# Substitutions in an antibody Fv against a *Dyella* CdiI immunity protein domain-containing protein

The target is a CdiI immunity protein domain-containing protein from *Dyella*, with the sequence: MGRLDQFFGGYFHQDWSEDDSSWQAVVWRYRADGMGAEAGLVAEEIVQLINRNPDDDSLAAKLNQLGCFYWPGAKDLYRAWLFEVADALR

The starting Fv, with heavy (H:) and light (L:) chains each numbered sequentially, is: VH: QVQLVQSGAEVKKPGASVKVSCKASGYTFTKGQMHWVRQAPGQGLEWMGWIGRKTGKTNFAQIFQGRVTLTRDTSISTAYMDLNRLKSDDTAVYYCARSERIQGVGGSTEKVVWGAGTTVTVSS VL: DIQMTQSPSSLSASVGDRVTITCQASQDIDNVLNWYQQQPGKAPKLLIYDATNLQTGVPSRFSGSGSGTDFTFTISSLQPEDIGTYYCQQLLVGSTFGGGTKLEIK

Predicted structure:
């Protein structure tokens, strides 16, 4: 299980909004759960994911494969969201 | 349109417990959090905790840990707040509140529904 | 947990005045902050969510700004119906309300 699978599948799972009130709260809890050493590496891998998937449909499909249930309201909003997530992880 | 209907006023002695109910009407009891907030007379709002309506997971303000229990019954769309070992400074109006927001960058709309409050009076 | 320091605790202003209320979080909360108005005997009413977004149906004289630890709520031109107590609320870690700001009309 890779870092992105653990992050998205583990923290943005189907019922993530039961655990946290916002995606920012999810990221905060990830770091607080002792994953602070991994957070910077996850942020780097998120940027790589963005760069490897320049098409919005392919980016959304990859996030789905990683088990991400966060929905930004439209597929073309995932890219901006992911940059914000990477920033919050640093 | 969602409404949150809370149970009636309570008068308690120090050392007792109270259970306040909060029933969602006009809407299916779906996943998300139900928050509990209290307000002592003349004082500000004080967050007590939340419960996940689907999973039953809970989170509490530090000062209430060990004294507050949050539960729910999904079959009747009702959340409950139990506060034990009551003291006179627990006299307050107790609110349930739920928020529903579209998740995303900047968010487009947040809907927050508050119950009307339940007055709990603790006196000897 | 996260402390929210709200200032001032009370203020009096005249109709037409610009009113400014501030909140400071004890740690970075990104933009995860709401502003509420509460009138006596009523449940709180959401005005601003995620620091800057105006709730549907709320007049445009209300606004919010800030991110991180320092947040500001502004009423550009005070109206008689704006009396009440205003609260900020962080929702990043559990939740915490500021101490409130009681707003009165001179």
């Amino acid at each position: 299980m890779g870092r992105l699978d653990q992050f998205f599948g583990g923290y943005f799972h189907q019922d993530w909004s039961e655990d946290d009130s916002s995606w920012q709260a999810v990221v905060w809890r990830y770091r607080a759960d002792g994953m602070g050493a991994e957070a910077g590496l996850v942020a780097e891998e998120i940027v790589q994911l963005i760069n490897r998937n320049p098409d919005d449909d392919s980016l959304a499909a990859k996030l789905n494969q990683l088990g991400c249930f966060y929905w930004p309201g439209a597929k073309d909003l995932y890219r901006a969201w992911l940059f914000e997530v990477a920033d919050a992880l640093r | 349109q969602v409404q949150l209907v809370q149970s009636g006023a309570e008068v308690k002695k120090p050392g007792a417990s109270v259970k306040v109910s909060c029933k969602a009407s006009g809407y299916t009891f779906t996943k998300g959090q139900m928050h509990w907030v209290r307000q002592a007379p003349g004082q500000g709002l004080e967050w007590m905790g939340w419960i996940g309506r689907k999973t039953g997971k809970t989170n509490f303000a530090q000062i209430f840990q060990g004294r507050v229990t949050l539960t729910r019954d999904t079959s009747i769309s009702t959340a409950y707040m139990d506060l034990n070992r009551l003291k006179s400074d627990d006299t307050a109006v107790y609110y349930c509140a739920r928020s529903e927001r579209i998740q995303g960058v900047g968010g487009s709309t947040e809907k927050v529904v508050w119950g009307a409050g339940t007055t709990v009076t603790v006196s000897s | 947990d996260i402390q929210m320091t709200q200032s001032p605790s009370s203020l009096s202003a005249s109709v037409g005045d610009r009113v400014t209320i501030t909140c400071q979080a004890s740690q970075d909360i990104d933009n995860v902050l709401n502003w509420y108005q509460q009138q006596p005997g009523k449940a709180p009413k959401l005005l601003i969510y995620d620091a800057t977004n105006l709730q549907t149906g709320v007049p445009s004289r209300f606004s919010g700004s800030g991110s991180g630890t320092d947040f500001t709520f502004t009423i550009s031109s005070l109206q008689p119906e704006d009396i009440g107590t205003y609260y900020c609320q962080q929702l990043l870690v559990g939740s915490t309300f500021g101490g409130g700001t009681k707003l009165e009309i001179k």

All structures and binding effects described here are computed predictions rather than experimental measurements.

## L:L91W + L:L92Q

In CDR-L3, the backbone of L:L91 hydrogen-bonds to target S21, while L:L92 rests against the helical residues Q24, A25 and W28 (target residues carry no prefix). Carrying L:L91W + L:L92Q, the candidate is predicted to bind far worse than the starting Fv, which remains the working design. No reliable pose emerges, so new contacts cannot be assigned. The tryptophan may be too bulky, or the glutamine too polar beside W28.

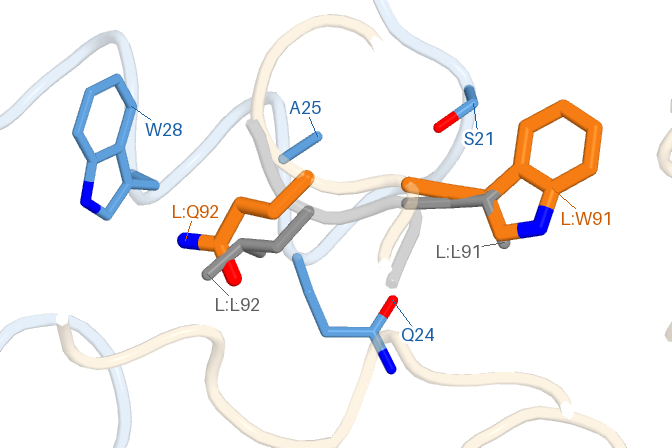
L:L91W + L:L92Q near target S21, Q24, A25 and W28, with old side chains gray, new ones orange and target residues blue. Only one of the repeated predictions is pictured each time, with dashes for its possible hydrogen bonds; only those that persist from model to model count as bonds in the text.

## H:S108T + L:D30N

H:S108 in CDR-H3 has no stable target contact, and L:D30 in CDR-L1 only grazes Q24. Predicted binding after H:S108T + L:D30N is stronger, and the candidate becomes the working design. L:N30 now packs against Q24 and H:K54 against E18, while H:T108 remains unengaged. A neutral amide may suit this acidic target better than a carboxylate, although neither substitution is tested alone.

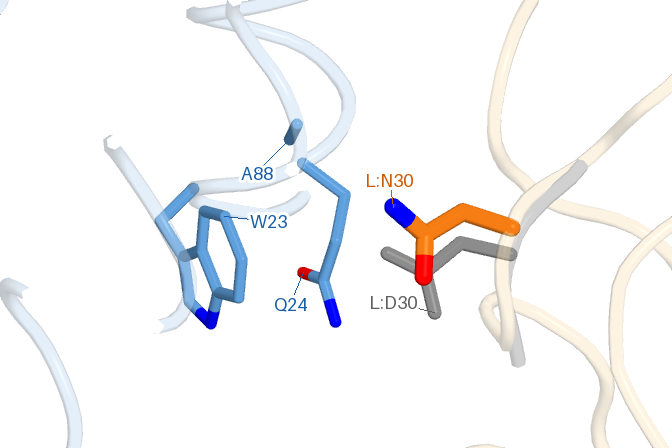
L:D30N with target W23, Q24 and A88.

## H:R53I + H:V105P

H:R53 in CDR-H2 makes a backbone hydrogen bond to E18, whereas H:V105 in CDR-H3 has no lasting partner. The binder bearing H:R53I + H:V105P is expected to hold the target better than the working design, and both substitutions are kept.

H:I53 disengages, and H:P105 brushes G73, A74 and L77. The hydrogen bonds from H:K31 to Q14 and H:G32 to E18 disappear, as does the packing of H:K54 against D15. These contacts do not explain the gain, though proline might stiffen CDR-H3 in a useful shape.

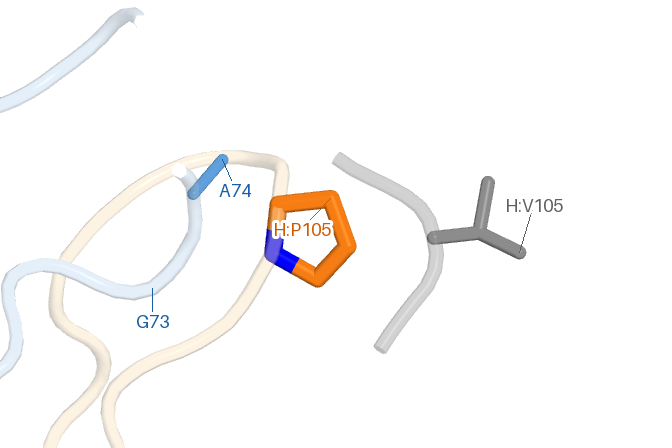
H:V105P with target G73 and A74, the previous binder superimposed on the new pose.

## H:R101D + H:T108N

Within CDR-H3, H:R101 lies against S22 and H:T108 just reaches Y70. In short, H:R101D + H:T108N is predicted to weaken binding, and it is set aside. The pose shifts, leaving H:D101 in faint contact with S21 and H:N108 unengaged. Other heavy-chain residues gain hydrogen bonds to E18 and S21, but L:N30 loses its packing against Q24. Charge reversal plausibly disfavors an approach to the loop containing E18, D19 and D20.

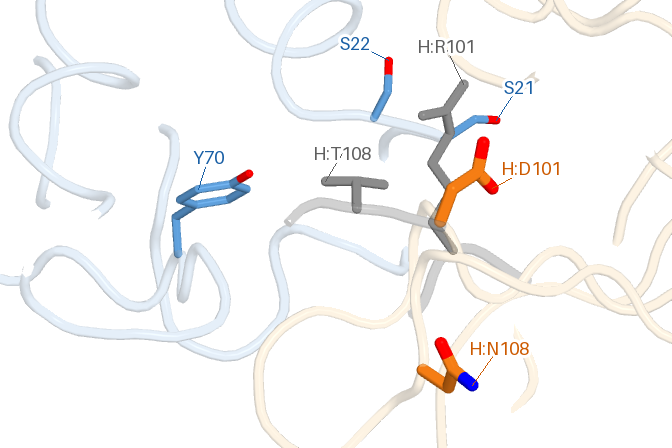
H:R101D + H:T108N with target S21, S22 and Y70.

## H:E110L

H:E110 in CDR-H3 makes no persistent contact with the target. H:E110L makes the modelled Fv bind better and enters the working design. The leucine is equally unengaged, but the pose moves. H:G32 regains its backbone bond to E18, and H:Q33 trades packing against S21 for packing and hydrogen bonding with E18, while H:K54 and H:T55 stop packing there. The benefit appears indirect, perhaps through altered loop shape or less repulsion from the acidic target.

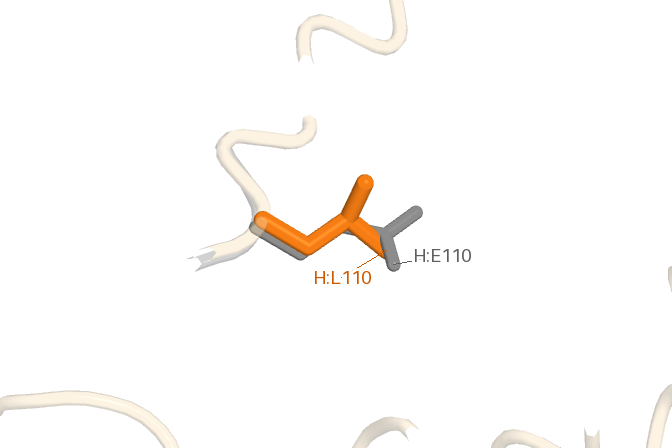
H:E110L, with the previous binder superimposed on the new pose and no target residue near enough to draw.

## H:K54R + L:V93I

H:K54 in CDR-H2 packs against D15 and forms a salt bridge with it, and L:V93 in CDR-L3 sits against W28. With H:K54R + L:V93I, the modelled complex seems far more loosely bound, so neither is kept. Both new side chains preserve the packing, but the salt bridge disappears, along with the hold of H:Q33 on E18 and the bond from H:T55 to D19. Arginine's broader head may disturb the fit along the acidic loop, though the isoleucine could also contribute.

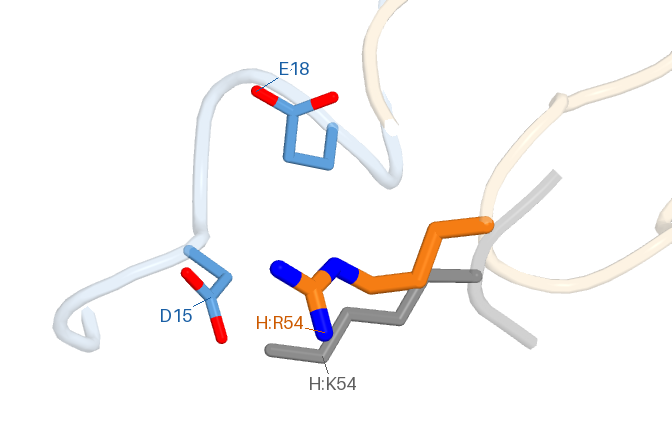
H:K54R with target D15 and E18.

## L:L92A + L:V93I

L:L92 contacts Q24 and W28, and L:V93 also leans on W28. Carrying L:L92A + L:V93I, the candidate is severely impaired in predicted binding, and the working design stands. The Fv cannot be placed with confidence, as in the earlier candidate lacking L:L92. Alanine probably leaves too little nonpolar surface against the helix, although L:V93I is likewise shared with another large loss.

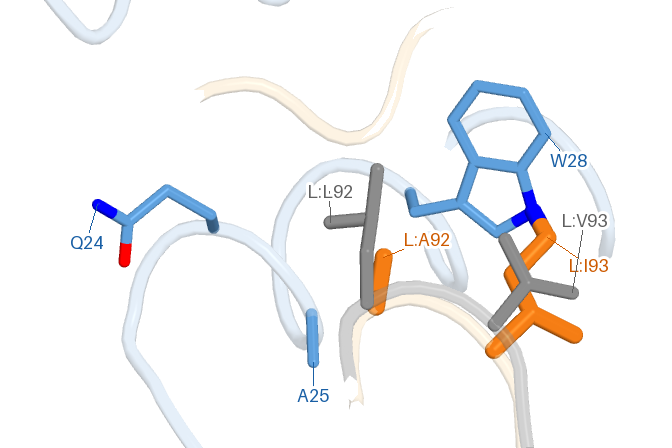
L:L92A + L:V93I with target Q24, A25 and W28.

## H:P105T + H:G106I

In CDR-H3, the backbone of H:P105 now hydrogen-bonds to W71, and H:G106 skims P72 and G73. Computed binding after H:P105T + H:G106I is much weaker, and the pair is discarded. Each new residue merely grazes G73, and the W71 bond is gone, although L:L92 gains packing against A25. Adjacent β-branched residues may distort a turn that proline and glycine accommodate.

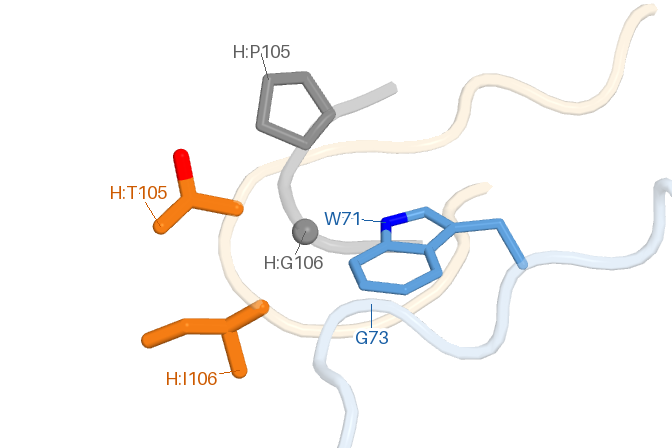
H:P105T + H:G106I with target W71 and G73.

## H:G32I + H:K54R

H:G32 in CDR-H1 bonds to E18 through its backbone, and H:K54 pairs with D15. The binder bearing H:G32I + H:K54R is predicted to hold the target far less well than the working design, which is retained.

H:I32 scarcely reaches E18, and H:Q33 loses its contacts with S17 and E18. This time H:R54 keeps the D15 salt bridge and adds a backbone bond to E18, while H:K31 and H:K57 form bridges to D15 and D19, respectively. Extra charge pairs apparently cannot offset a disturbed CDR-H1.

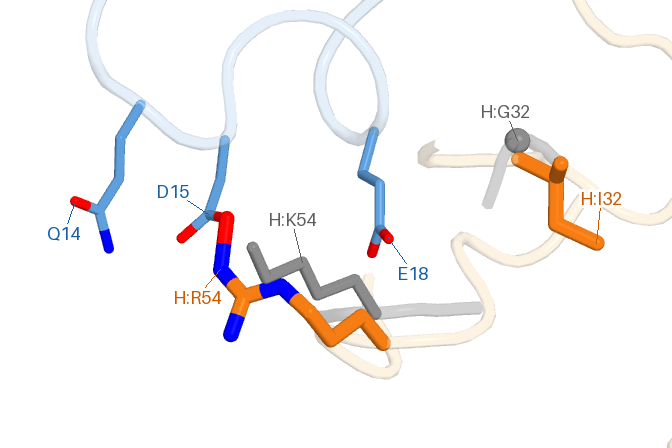
H:G32I + H:K54R with target Q14, D15 and E18, the previous binder superimposed on the new pose.

## H:W50R + H:R101N

H:W50 in CDR-H2 lightly contacts D19, while H:R101 packs against S17 and bonds to the S21 backbone. The prediction for H:W50R + H:R101N is weaker binding, and the candidate is dropped. H:R50 bonds to the D19 backbone, and H:N101 keeps the S21 bond without the S17 packing. H:Q33 exchanges its S17 bond for one to D20, and H:Q103 stops packing against W71. Asparagine may lack the necessary reach and charge, but its effect is not isolated.

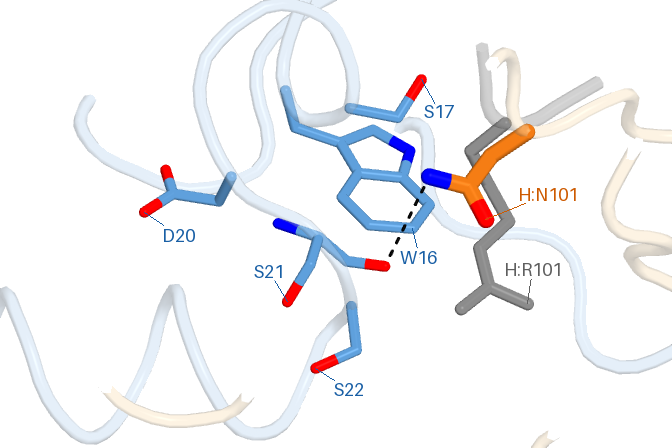
H:R101N with target W16, S17, D20, S21 and S22.

## H:R101H + L:V32A

H:R101 engages S17 and S21, and L:V32 in CDR-L1 fits against S22 and Q24. H:R101H + L:V32A is predicted to make the Fv bind far worse and is not adopted. Histidine preserves the arginine's contacts and adds packing against S21, but L:A32 hardly reaches its partners. H:T108 gains a bond to W71, while H:Q33 loses packing against E18, and H:Q103 against W16 and W71. Lost light-chain bulk and reduced positive charge could both be responsible.

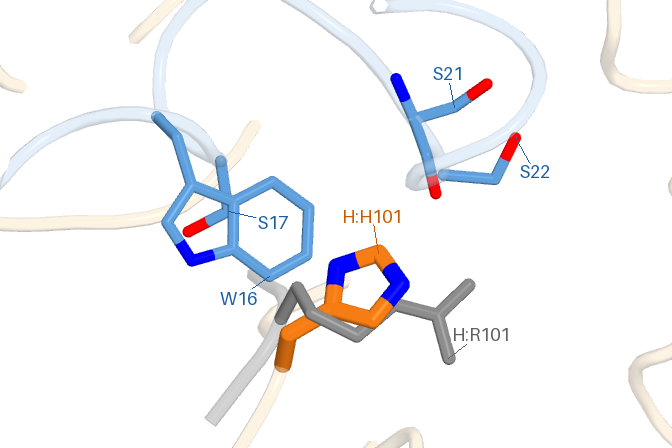
H:R101H with target W16, S17, S21 and S22.

## H:G32R + H:R101Q

H:G32 and H:R101 meet the same target loop, the former at E18 and the latter at S17 and S21. With H:G32R + H:R101Q, the computed complex appears much less tightly bound, leaving the working design unchanged. H:R32 retains the E18 bond and packs against S17, but H:Q101 has no stable contact. CDR-H2 gains contacts with E18 as H:T55 releases D19. An arginine in CDR-H1 seems unable to replace the one in CDR-H3.

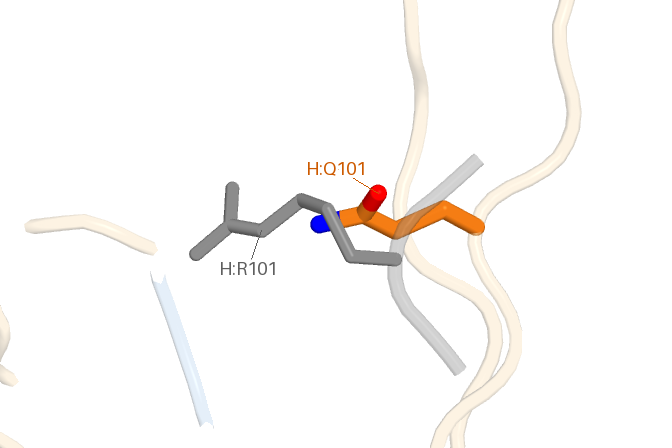
H:R101Q, with the previous binder superimposed on the new pose and no target residue near enough to draw.

## L:L91Q + L:V93K

L:L91 now only brushes S21 and A25, while L:V93 rests on W28. Carrying L:L91Q + L:V93K, the candidate is greatly impaired in predicted binding and is set aside. L:Q91 gains packing and a backbone hydrogen bond with S21, and L:K93 still meets W28, but L:L92 no longer packs against that ring. Polar and charged neighbors may disrupt this hydrophobic patch.

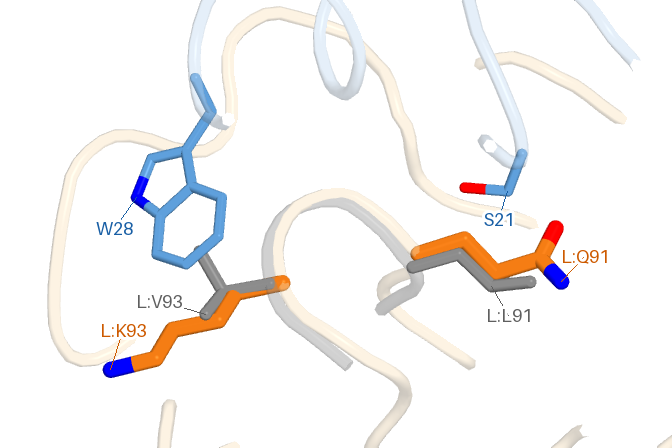
L:L91Q + L:V93K with target S21 and W28.

## H:G106L + L:N30Y

H:G106 lies at the edge of P72 and G73, and L:N30 both packs against and hydrogen-bonds to Q24. Predicted binding after H:G106L + L:N30Y is stronger, and both join the working design. H:L106 remains peripheral, while L:Y30 gives up the hydrogen bond but spans Q24 and A88. H:T108 also gains packing against W16. Broader aromatic coverage of the helical surface may supply the gain, as may a subtle adjustment of CDR-H3.

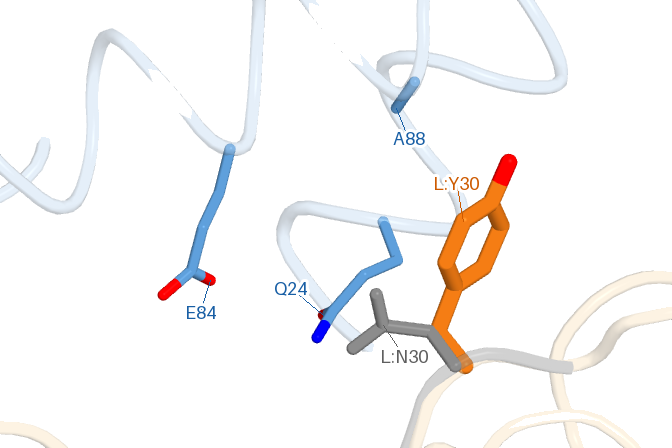
L:N30Y with target Q24, E84 and A88.

## H:Q33R + H:T108S

H:Q33 in CDR-H1 bonds to the S17 and E18 backbones and packs against E18, while H:T108 lies against W16. The binder bearing H:Q33R + H:T108S is expected to hold the target less well than the working design and is dropped. H:R33 extends the glutamine's contacts to D19 and D20, but H:S108 disengages, H:W50 moves from D19 to S21, and H:Q103 loses packing against Y70. Losing threonine's methyl group, or crowding by arginine, may outweigh the added contacts.

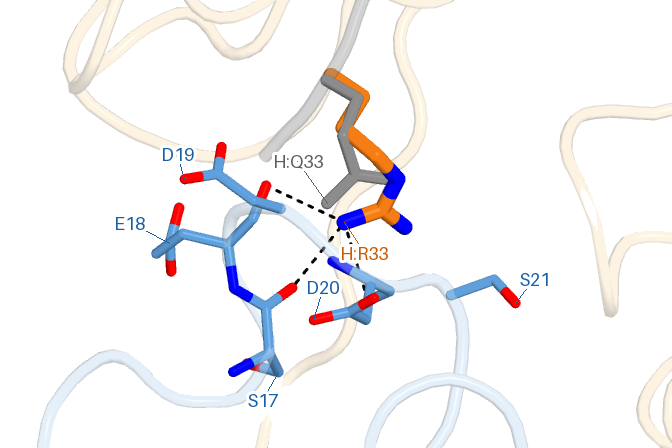
H:Q33R with target S17, E18, D19, D20 and S21.

## H:G104R

H:G104 in CDR-H3 makes only glancing contact with W71. The prediction for H:G104R is much weaker binding, so glycine stays. H:R104 forms a backbone hydrogen bond to W71, and H:I53, H:K54 and H:T55 gain backbone bonds to E18, but H:T55 loses D19. The contacts do not readily explain so large a loss. Glycine may permit a loop conformation that arginine strains.

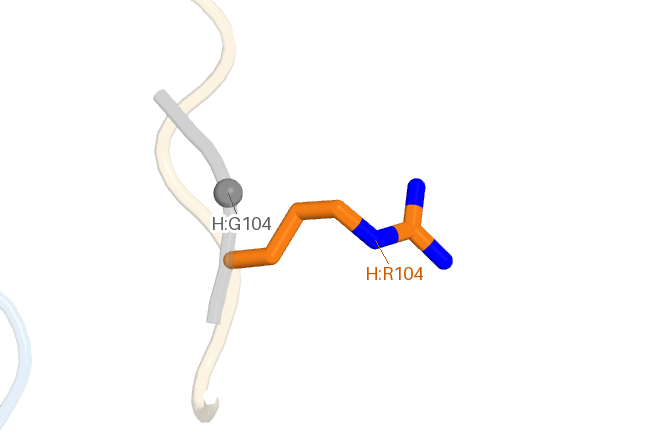
H:G104R, with no target residue near enough to draw.

## The final design and the target's preferences

The best design combines H:R53I + H:V105P + H:G106L + H:S108T + H:E110L + L:D30Y. It has a confidently modelled interface and is predicted to bind far better than the starting Fv.

Its sequence is: VH: QVQLVQSGAEVKKPGASVKVSCKASGYTFTKGQMHWVRQAPGQGLEWMGWIGIKTGKTNFAQIFQGRVTLTRDTSISTAYMDLNRLKSDDTAVYYCARSERIQGPLGTTLKVVWGAGTTVTVSS VL: DIQMTQSPSSLSASVGDRVTITCQASQDIYNVLNWYQQQPGKAPKLLIYDATNLQTGVPSRFSGSGSGTDFTFTISSLQPEDIGTYYCQQLLVGSTFGGGTKLEIK

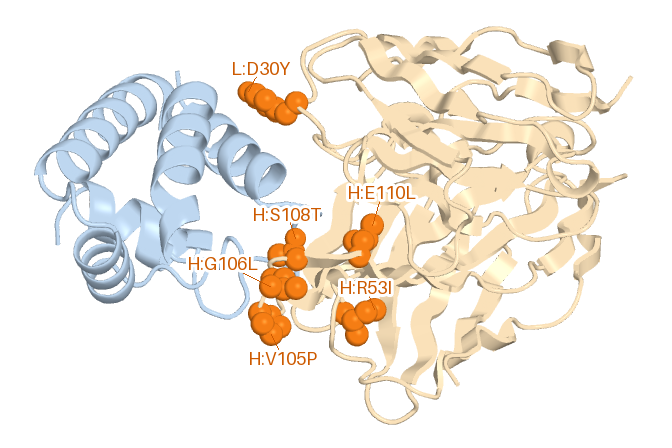
The final complex, with the target pale blue, the binder pale orange and side chains that differ from the start as orange spheres.

Along the acidic target loop from D15 to S22, the predictions favor glycine at H:32, a hydrogen-bonding glutamine at H:33, and lysine at H:54 to pair with D15, with H:W50, H:T55 and H:K57 around D19. They also favor the long, positive H:R101. Every candidate replacing it fares worse, although each carries a second substitution.

At the target helices, they favor an aromatic residue at L:30, the hydrogen bond from L:N31 to Q24, and aliphatic packing by L:V32, L:L92 and L:V93 across Q24 and W28. Around W16 and the loop from F69 to G73, they favor H:Q103 for hydrogen bonding and packing, supported by H:G104, H:P105 and H:T108. Away from direct contact, leucine is preferred to glutamate at H:110.

The predictions argue against shrinking the light chain's nonpolar contacts or making them polar, and against bulky replacements for H:G32 or H:G104. They also discourage adding arginine simply because the target is acidic: every candidate that introduces one is predicted to bind worse, even when new hydrogen bonds or salt bridges form. Only H:E110L and H:G104R are tested alone, so the other preferences are inferred from paired substitutions and modelled contacts.